# Editing a minibinder against a NOL1/NOP2/sun family protein

The target was a NOL1/NOP2/sun family protein from Eubacteriales.

Target sequence: MALKKEEYPAVIDFQPEDERAVRYLKGETIAVSSEEEASLDSRFSWILVCTGGFPLGWAKRLKGSLKNKYYPGWRWQ

Starting binder: SNYLKNLIKIYERFFSDVMANFNAFEKYLKKVAAGEAEEDEDDDDGPPSPEELKLLMKMHKKAKKNAKAGFKALMKLLEKLAQ

Predicted structure:
Amino acid sequence: MALKKEEYPAVIDFQPEDERAVRYLKGETIAVSSEEEASLDSRFSWILVCTGGFPLGWAKRLKGSLKNKYYPGWRWQ
Amino acid sequence: SNYLKNLIKIYERFFSDVMANFNAFEKYLKKVAAGEAEEDEDDDDGPPSPEELKLLMKMHKKAKKNAKAGFKALMKLLEKLAQ
């Protein structure tokens, strides 16, 4: 199921080959470009993280990065 | 077939972790709605505003539904291929 951008004002959708999706799932704080950060509505402090249109979870918006605060136990893999 | 069965197990674990991620955030949103959310030391902004909370709850419900639907469709395909 593809996400519709107009329904999700605060979403970042990584290309399937982007390593940041895996790093997000492992609980790592991931960097975002200034262009990516500018595309996110500044009113929102929580961003939906997706890969290839598939929703993975939520991240806390920091300056220049996204923090996965609710990662499961993937960090040992 | 053995390869596909192992792939199915990997995706089941992946989806389980994705659902745990969504369920943990859902618990947070319920605490915010009840006025019970604690401040985060990493975060100067505090909990979501009422406007943000309303949208987060809508987006969360849709995202969780979409993740479930996507996983279900993938597992159907993989199970057919594994026959």
């Amino acid at each position: 199921m593809a996400l519709k951008k107009e329904e999700y004002p605060a979403v970042i959708d990584f290309q399937p080959e982007d390593e940041r999706a895996v790093r997000y799932l492992k609980g790592e704080t991931i960097a975002v470009s200034s262009e990516e950060e500018a595309s996110l509505d500044s009113r929102f402090s929580w961003i939906l993280v997706c890969t290839g249109g598939f929703p993975l979870g939520w991240a806390k918006r920091l300056k220049g990065s996204l923090k996965n605060k609710y990662y499961p136990g993937w960090r040992w893999q | 077939s053995n390869y596909l069965k192992n792939l199915i197990k990997i995706y089941e674990r992946f989806f389980s972790d994705v659902m745990a991620n969504f369920n943990a955030f859902e618990k947070y949103l319920k605490k915010v709605a009840a006025g019970e959310a604690e401040e985060d030391e990493d975060d100067d902004d505090g909990p979501p505003s009422p406007e943000e909370l309303k949208l987060l709850m809508k987006m969360h419900k849709k995202a969780k539904k979409n993740a479930k639907a996507g996983f279900k469709a993938l597992m159907k395909l993989l199970e057919k291929l594994a026959q």

All structures and binding effects here came from computation, not measurement.

## 1. F22D+D40N+D45E

Binder Phe22 lay against target Leu48 and the Pro55–Trp58 strand. In the binder's loop, Asp40 paired with target Lys69, while Asp45 grazed Ser45 and Lys60. This form was predicted to grip far less tightly than the start, the first baseline. No reliable pose emerged, plausibly because a carboxylate suited Phe22's hydrophobic seat poorly.

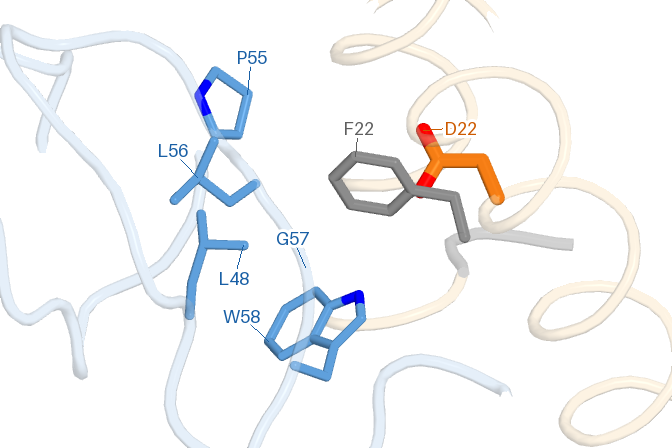
F22D, with the old side chain gray, the new one orange, and target Leu48 and Pro55–Trp58 blue. In every panel, a dashed line is a polar contact in that particular model; some don't hold up in repeat predictions, and the text doesn't count them.

## 2. Y28L+A63D

Binder Tyr28 touched target Trp46 and Tyr70, and Ala63 touched target Leu48 and Pro55. Predicted binding was severely impaired. The binder could not be placed confidently; burying a charge at 63 or losing the ring at 28 could explain that.

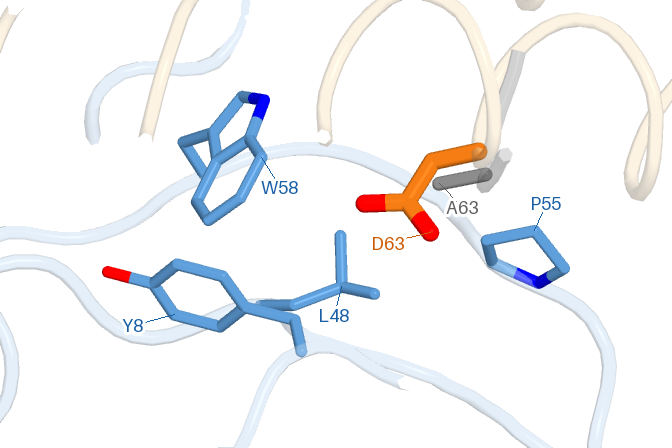
A63D beside target Leu48, Pro55 and Trp58.

## 3. D17N+A67S

Binder Asp17 rested on target Trp74, and Ala67 on target Phe54. Computed affinity improved, and this design became the baseline. Asn17 kept its packing and hydrogen-bonded to the target's Arg75 backbone, while Ser67 bonded to that of Pro55. Both edits supplied hydrogen-bond donors, and either may have helped.

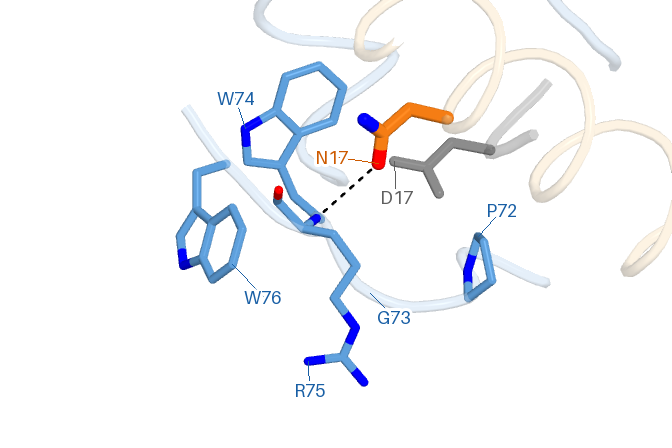
D17N near target Trp74, Arg75 and Trp76.

## 4. N21G+M59A

Binder Asn21 hydrogen-bonded to target Tyr24, Asn68 and the Leu56 backbone; Met59 touched target Leu3, Glu7, Tyr8 and Trp58. The modelled grip was about as tight, and the baseline stayed. Gly21 made little contact, while Ala59 still reached Tyr8 and Trp58. Asn21's bonds were apparently dispensable, or their loss was offset.

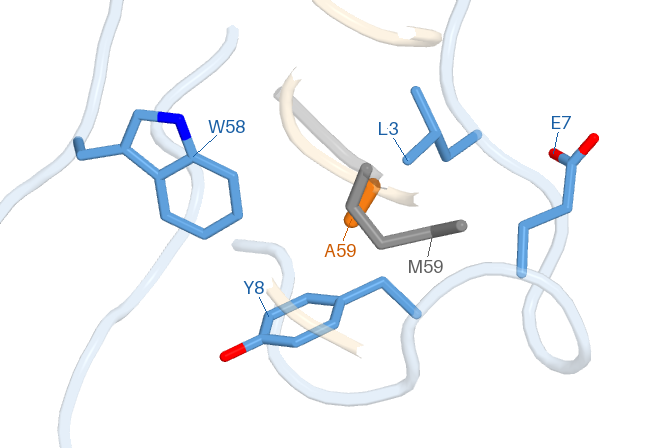
M59A with target Leu3, Glu7, Tyr8 and Trp58.

## 5. L56R+K62M

Binder Leu56 sat against target Trp46 and Trp58; Lys62 touched target Leu3 and paired with Glu7. Predicted binding was badly impaired. Arg56 retained only Trp46, and Met62 lost the salt bridge, so both hydrophobic fit and charge pairing probably suffered.

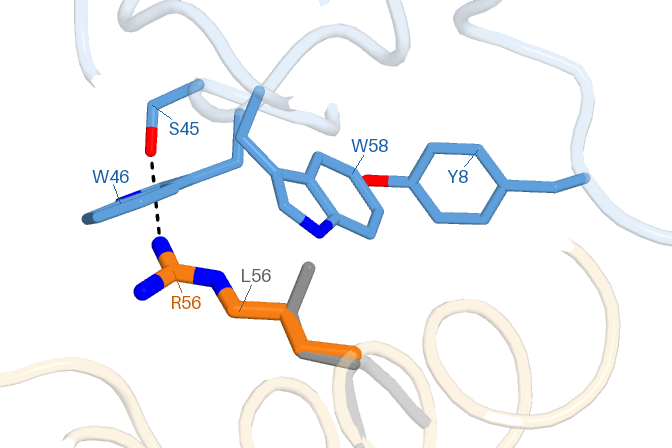
L56R beside target Trp46 and Trp58.

## 6. L55W+N66R

Binder Leu55 touched target Tyr8 and Phe44, and Asn66 bonded to the target's Met1 backbone. Computed affinity declined. Yet Trp55 spread across target Tyr8–Val11, Phe44 and Trp58, and Arg66 added a bond to the target's Gly53 backbone. The bulk may have disturbed the fit elsewhere.

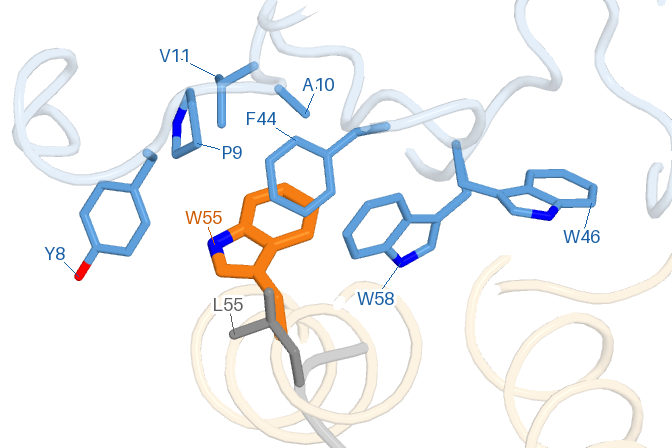
L55W against target Tyr8–Val11, Phe44 and Trp58.

## 7. M59R+A63R

Binder Met59 lay against target Leu3, Glu7, Tyr8 and Trp58, and Ala63 against target Leu48. This form was predicted to hold far more loosely. It found no dependable pose, suggesting that this largely nonpolar patch could not accommodate the long, charged side chains.

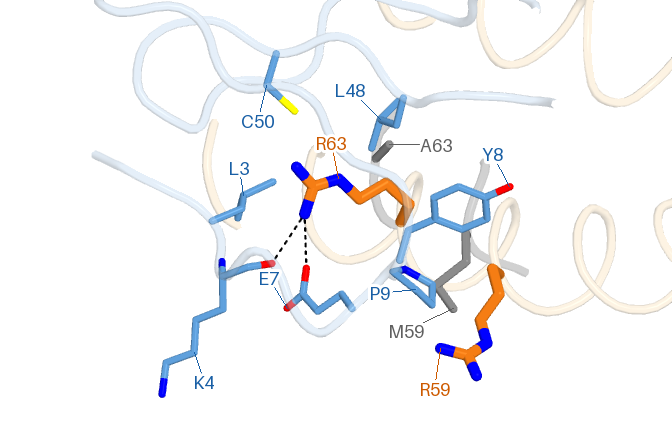
M59R+A63R near target Leu3, Glu7, Tyr8 and Leu48.

## 8. V18N+H60S+N66I

Binder Val18 touched target Leu25 and Leu56, His60 hydrogen-bonded to target Trp58, and Asn66 to the target's Met1 backbone. Modelled binding was impaired. Asn18 bonded to target Tyr70 and the Pro55 backbone, and Ile66 covered target Met1–Leu3 and Pro55, but Ser60 lost its hydrogen bond. That loss, or polarity beside the leucines, may have outweighed the gains.

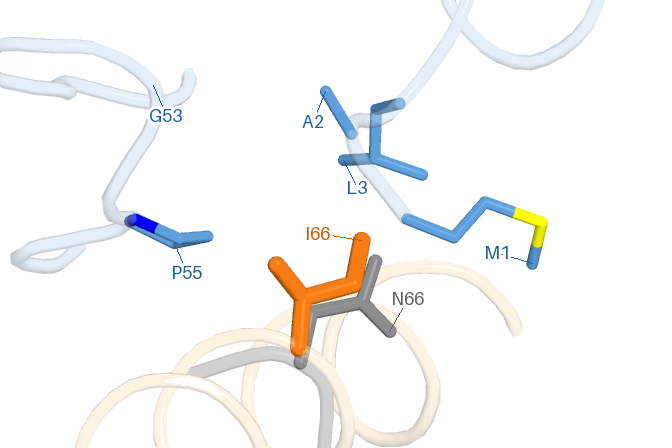
N66I with target Met1–Leu3 and Pro55.

## 9. F22L+S67A

Binder Phe22 covered target Pro55–Trp58, and Ser67 bonded to the Pro55 backbone. Predicted affinity fell. Leu22 only brushed target Gly57 and Trp58, while Ala67 returned to target Phe54 without the bond. Leucine probably could not replace the flat ring, though the reversion may also have mattered.

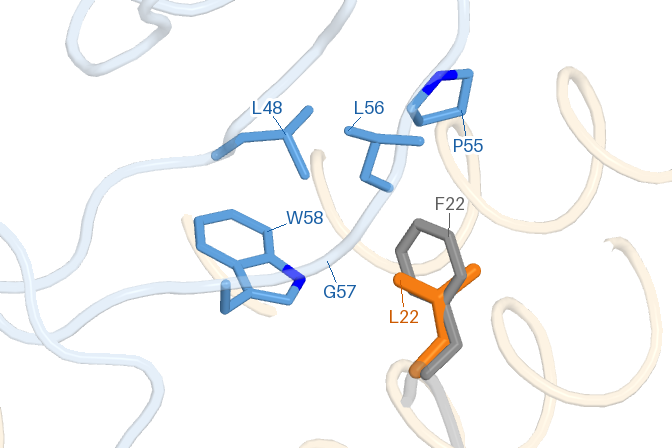
F22L over target Leu48 and Pro55–Trp58.

## 10. N21K+F25M+M59H

Binder Asn21 bonded to target Tyr24, Asn68 and Leu56; Phe25 touched target Trp46 and Trp58, and Met59 the patch around target Tyr8. The expected grip was weaker. Lys21 kept only the Asn68 bond, Met25 still met both tryptophans, and His59 lost target Leu3. The contacts singled out no cause.

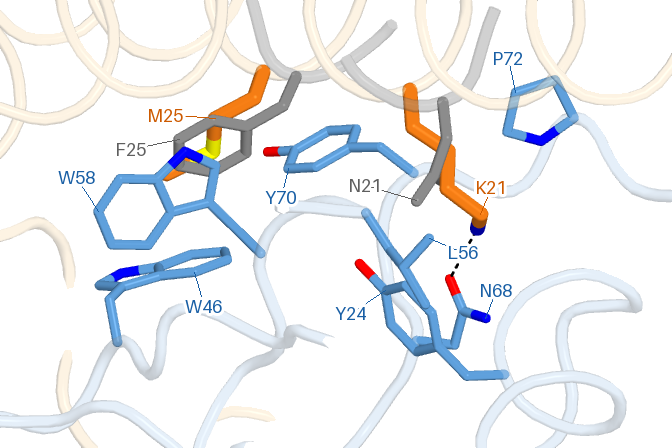
N21K+F25M among target Tyr24, Trp46, Trp58 and Asn68.

## 11. N21I+D45W+H60L

Binder Asn21 held its bonds around target Tyr24, Asp45 skimmed target Ser45 and Lys60, and His60 bonded to target Trp58. Computed binding was greatly impaired. The pose shifted, putting Ile21 on target Leu56–Trp58 and Trp45 on target Ser45 and Arg61, with Leu60 scarcely reaching Trp58. The new side chains apparently fitted the original arrangement poorly.

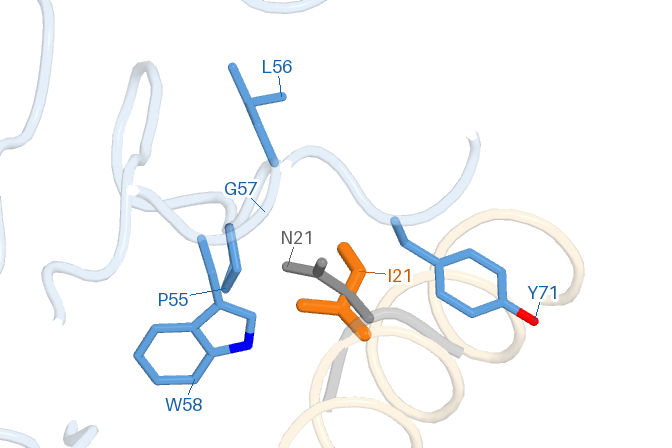
N21I near target Leu56–Trp58, with the old binder laid onto the new pose.

## 12. A20F+Y28V

Binder Ala20 grazed target Pro72, and Tyr28 leaned on target Trp46 and Tyr70. Predicted affinity dropped sharply. Phe20 settled against Pro72, but Val28 lost Trp46. As in design 2, removing the ring was a plausible cause, though never tested alone.

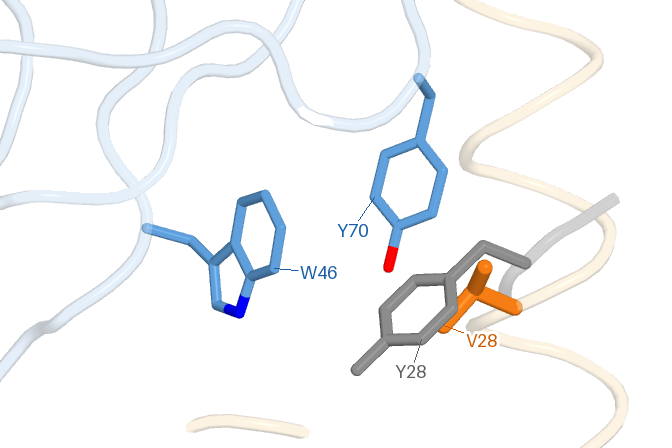
Y28V beside target Trp46 and Tyr70.

## 13. D43G+K65A

Neither binder Asp43 nor Lys65 had a lasting target contact in the baseline. This form was predicted to grip about as tightly and was not kept. The replacements made no lasting contact either, which probably explained the indifference.

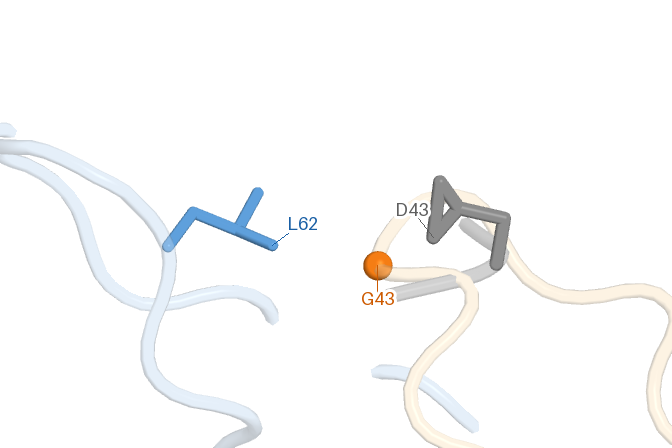
D43G near target Leu62, with the old binder superimposed on the new pose.

## 14. N21W+D44V

Binder Asn21 bonded to target Tyr24, Asn68 and Leu56, whereas Asp44 had no regular partner. Modelled binding was severely impaired. Trp21 lay against target Leu25 and Tyr70–Pro72, Val44 stayed free, and binder Val18 lost target Leu25 and Leu56. The indole was probably too large for this site.

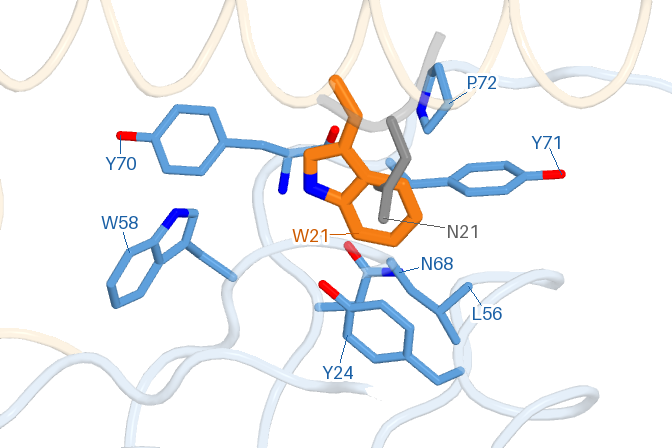
N21W among target Tyr24, Asn68 and Tyr70–Pro72.

## 15. F14L+H60N

Binder Phe14 touched target Leu25, Phe54 and Leu56, and His60 bonded to target Trp58. Computed affinity held roughly steady, leaving the baseline in place. Leu14 kept only Leu25, but binder Val18 picked up Phe54, perhaps compensating. Asn60 preserved both the packing and the hydrogen bond with Trp58.

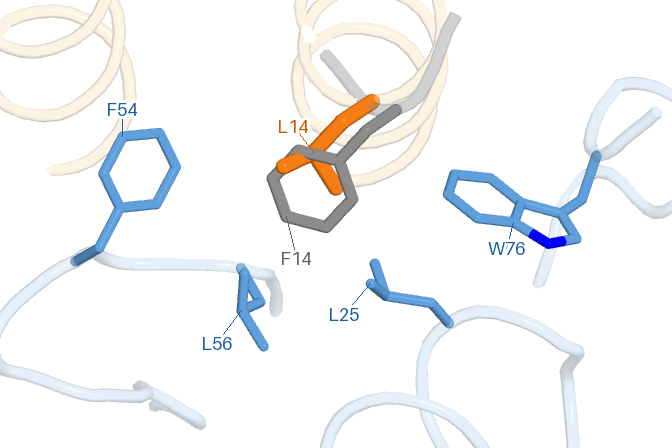
F14L with target Leu25, Phe54 and Leu56.

## 16. D40W+D45E+S67I

Binder Asp40 paired with target Lys69, Asp45 brushed target Ser45 and Lys60, and Ser67 bonded to the target's Pro55 backbone. The predicted grip loosened. Trp40 lay on target Lys69 and Tyr70, Ile67 on target Phe54 and Pro55, and Glu45 found no partner. The packing seemingly did not repay the lost polar interactions.

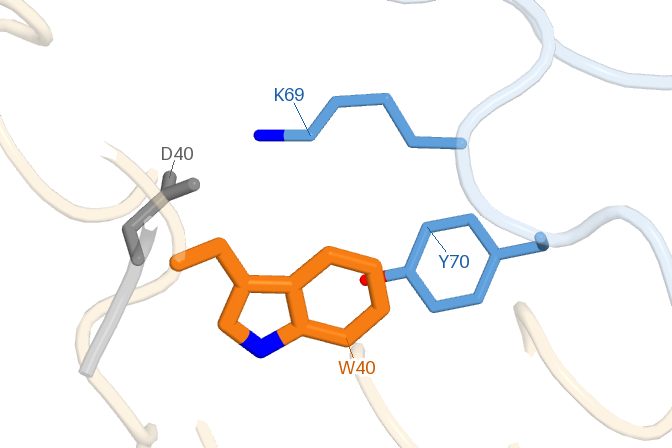
D40W beside target Lys69 and Tyr70.

## 17. N21L+F71H

Binder Asn21 bonded to target Tyr24, Asn68 and Leu56, while Phe71 just reached target Phe54. Expected binding was heavily impaired. Leu21 touched target Tyr24, Tyr70 and Tyr71 without hydrogen bonds, and His71 had no stable contact. Extra bulk at 21 was again a suspect.

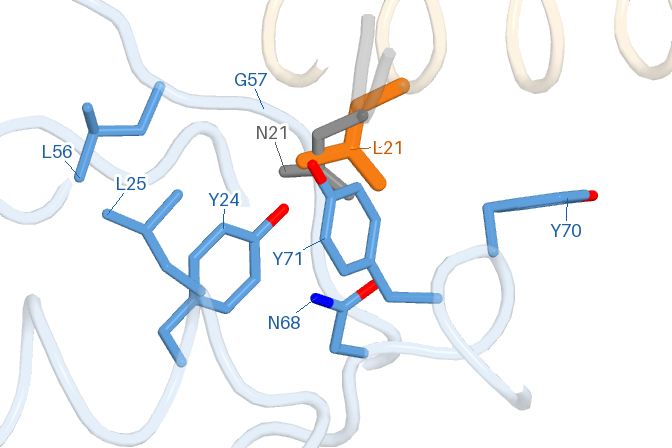
N21L among target Tyr24, Tyr70 and Tyr71.

## 18. L7R+N21I+N66L

Binder Leu7 had no consistent contact, Asn21 held its bonds around target Tyr24, and Asn66 bonded to the target's Met1 backbone. Predicted affinity declined. Arg7 stayed free, Ile21 met target Gly57, Tyr70 and Pro72, and Leu66 met target Met1, Leu3 and Pro55. Branched isoleucine may have fitted the polar site poorly.

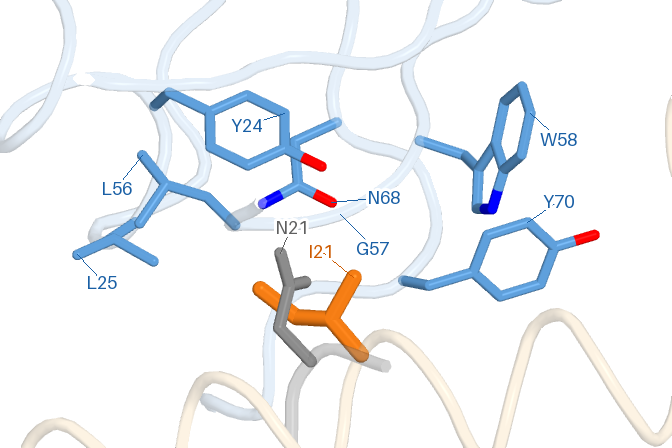
N21I near target Tyr24, Gly57, Asn68 and Tyr70.

## 19. L55W+M59A+N66R

Binder Leu55 touched target Tyr8 and Phe44; Met59 touched target Leu3, Glu7, Tyr8 and Trp58; Asn66 bonded to the target's Met1 backbone. This form was predicted to grip more tightly and became the baseline. Trp55 covered target Glu7–Pro9 and Phe44, Ala59 kept Tyr8 and Trp58, and Arg66 formed a salt bridge with target Glu7 and a bond to the Ala2 backbone.

Only M59A separated this design from design 6, yet it had brought no gain alongside N21G. Trimming the methionine, one helical turn from Trp55, probably let the larger residues settle.

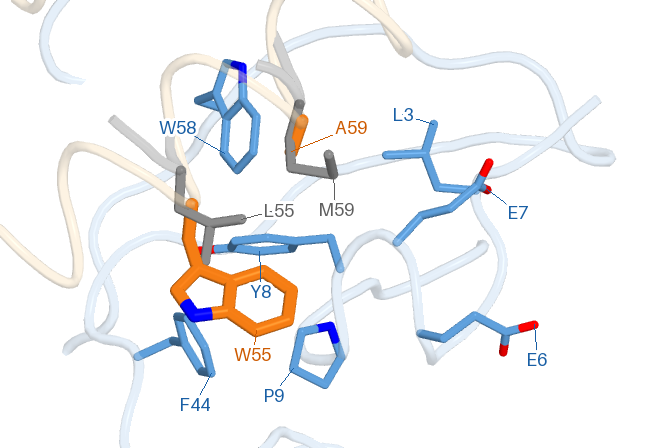
L55W+M59A against target Glu7–Pro9, Phe44 and Trp58.

## What the predictions favored

The best design was design 19, carrying D17N+L55W+M59A+N66R+A67S, with a confidently modelled interface and better predicted binding than the start.

Final binder: SNYLKNLIKIYERFFSNVMANFNAFEKYLKKVAAGEAEEDEDDDDGPPSPEELKWLMKAHKKAKKRSKAGFKALMKLLEKLAQ

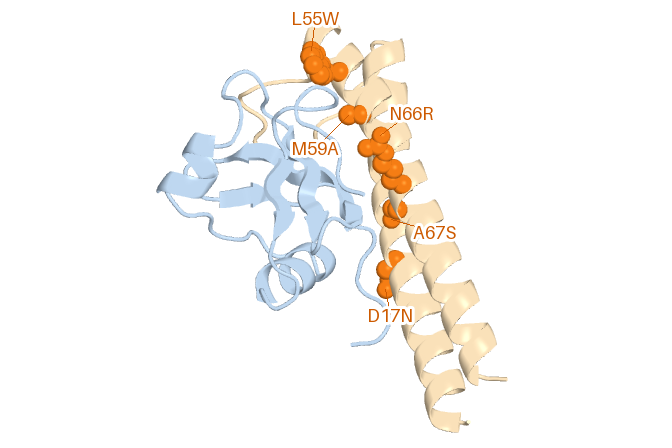
The final complex, with the target pale blue, the binder pale orange and the changed side chains as orange spheres.

On the binder's first helix, the predictions favored aromatics at 22, 25 and 28, facing the target's Pro55–Trp58 strand, Trp46 and Tyr70, with hydrophobic residues at 14 and 18. On the second, they favored leucine at 56, alanine at 63, and histidine or asparagine at 60 to hydrogen-bond with target Trp58.

The gains came in groups: binder Asn17 with Ser67, and Trp55 with Arg66 when position 59 was small. Charges at binder positions 22, 56 or 63 and anything larger than asparagine at 21 looked best avoided, although each was tested only alongside other edits.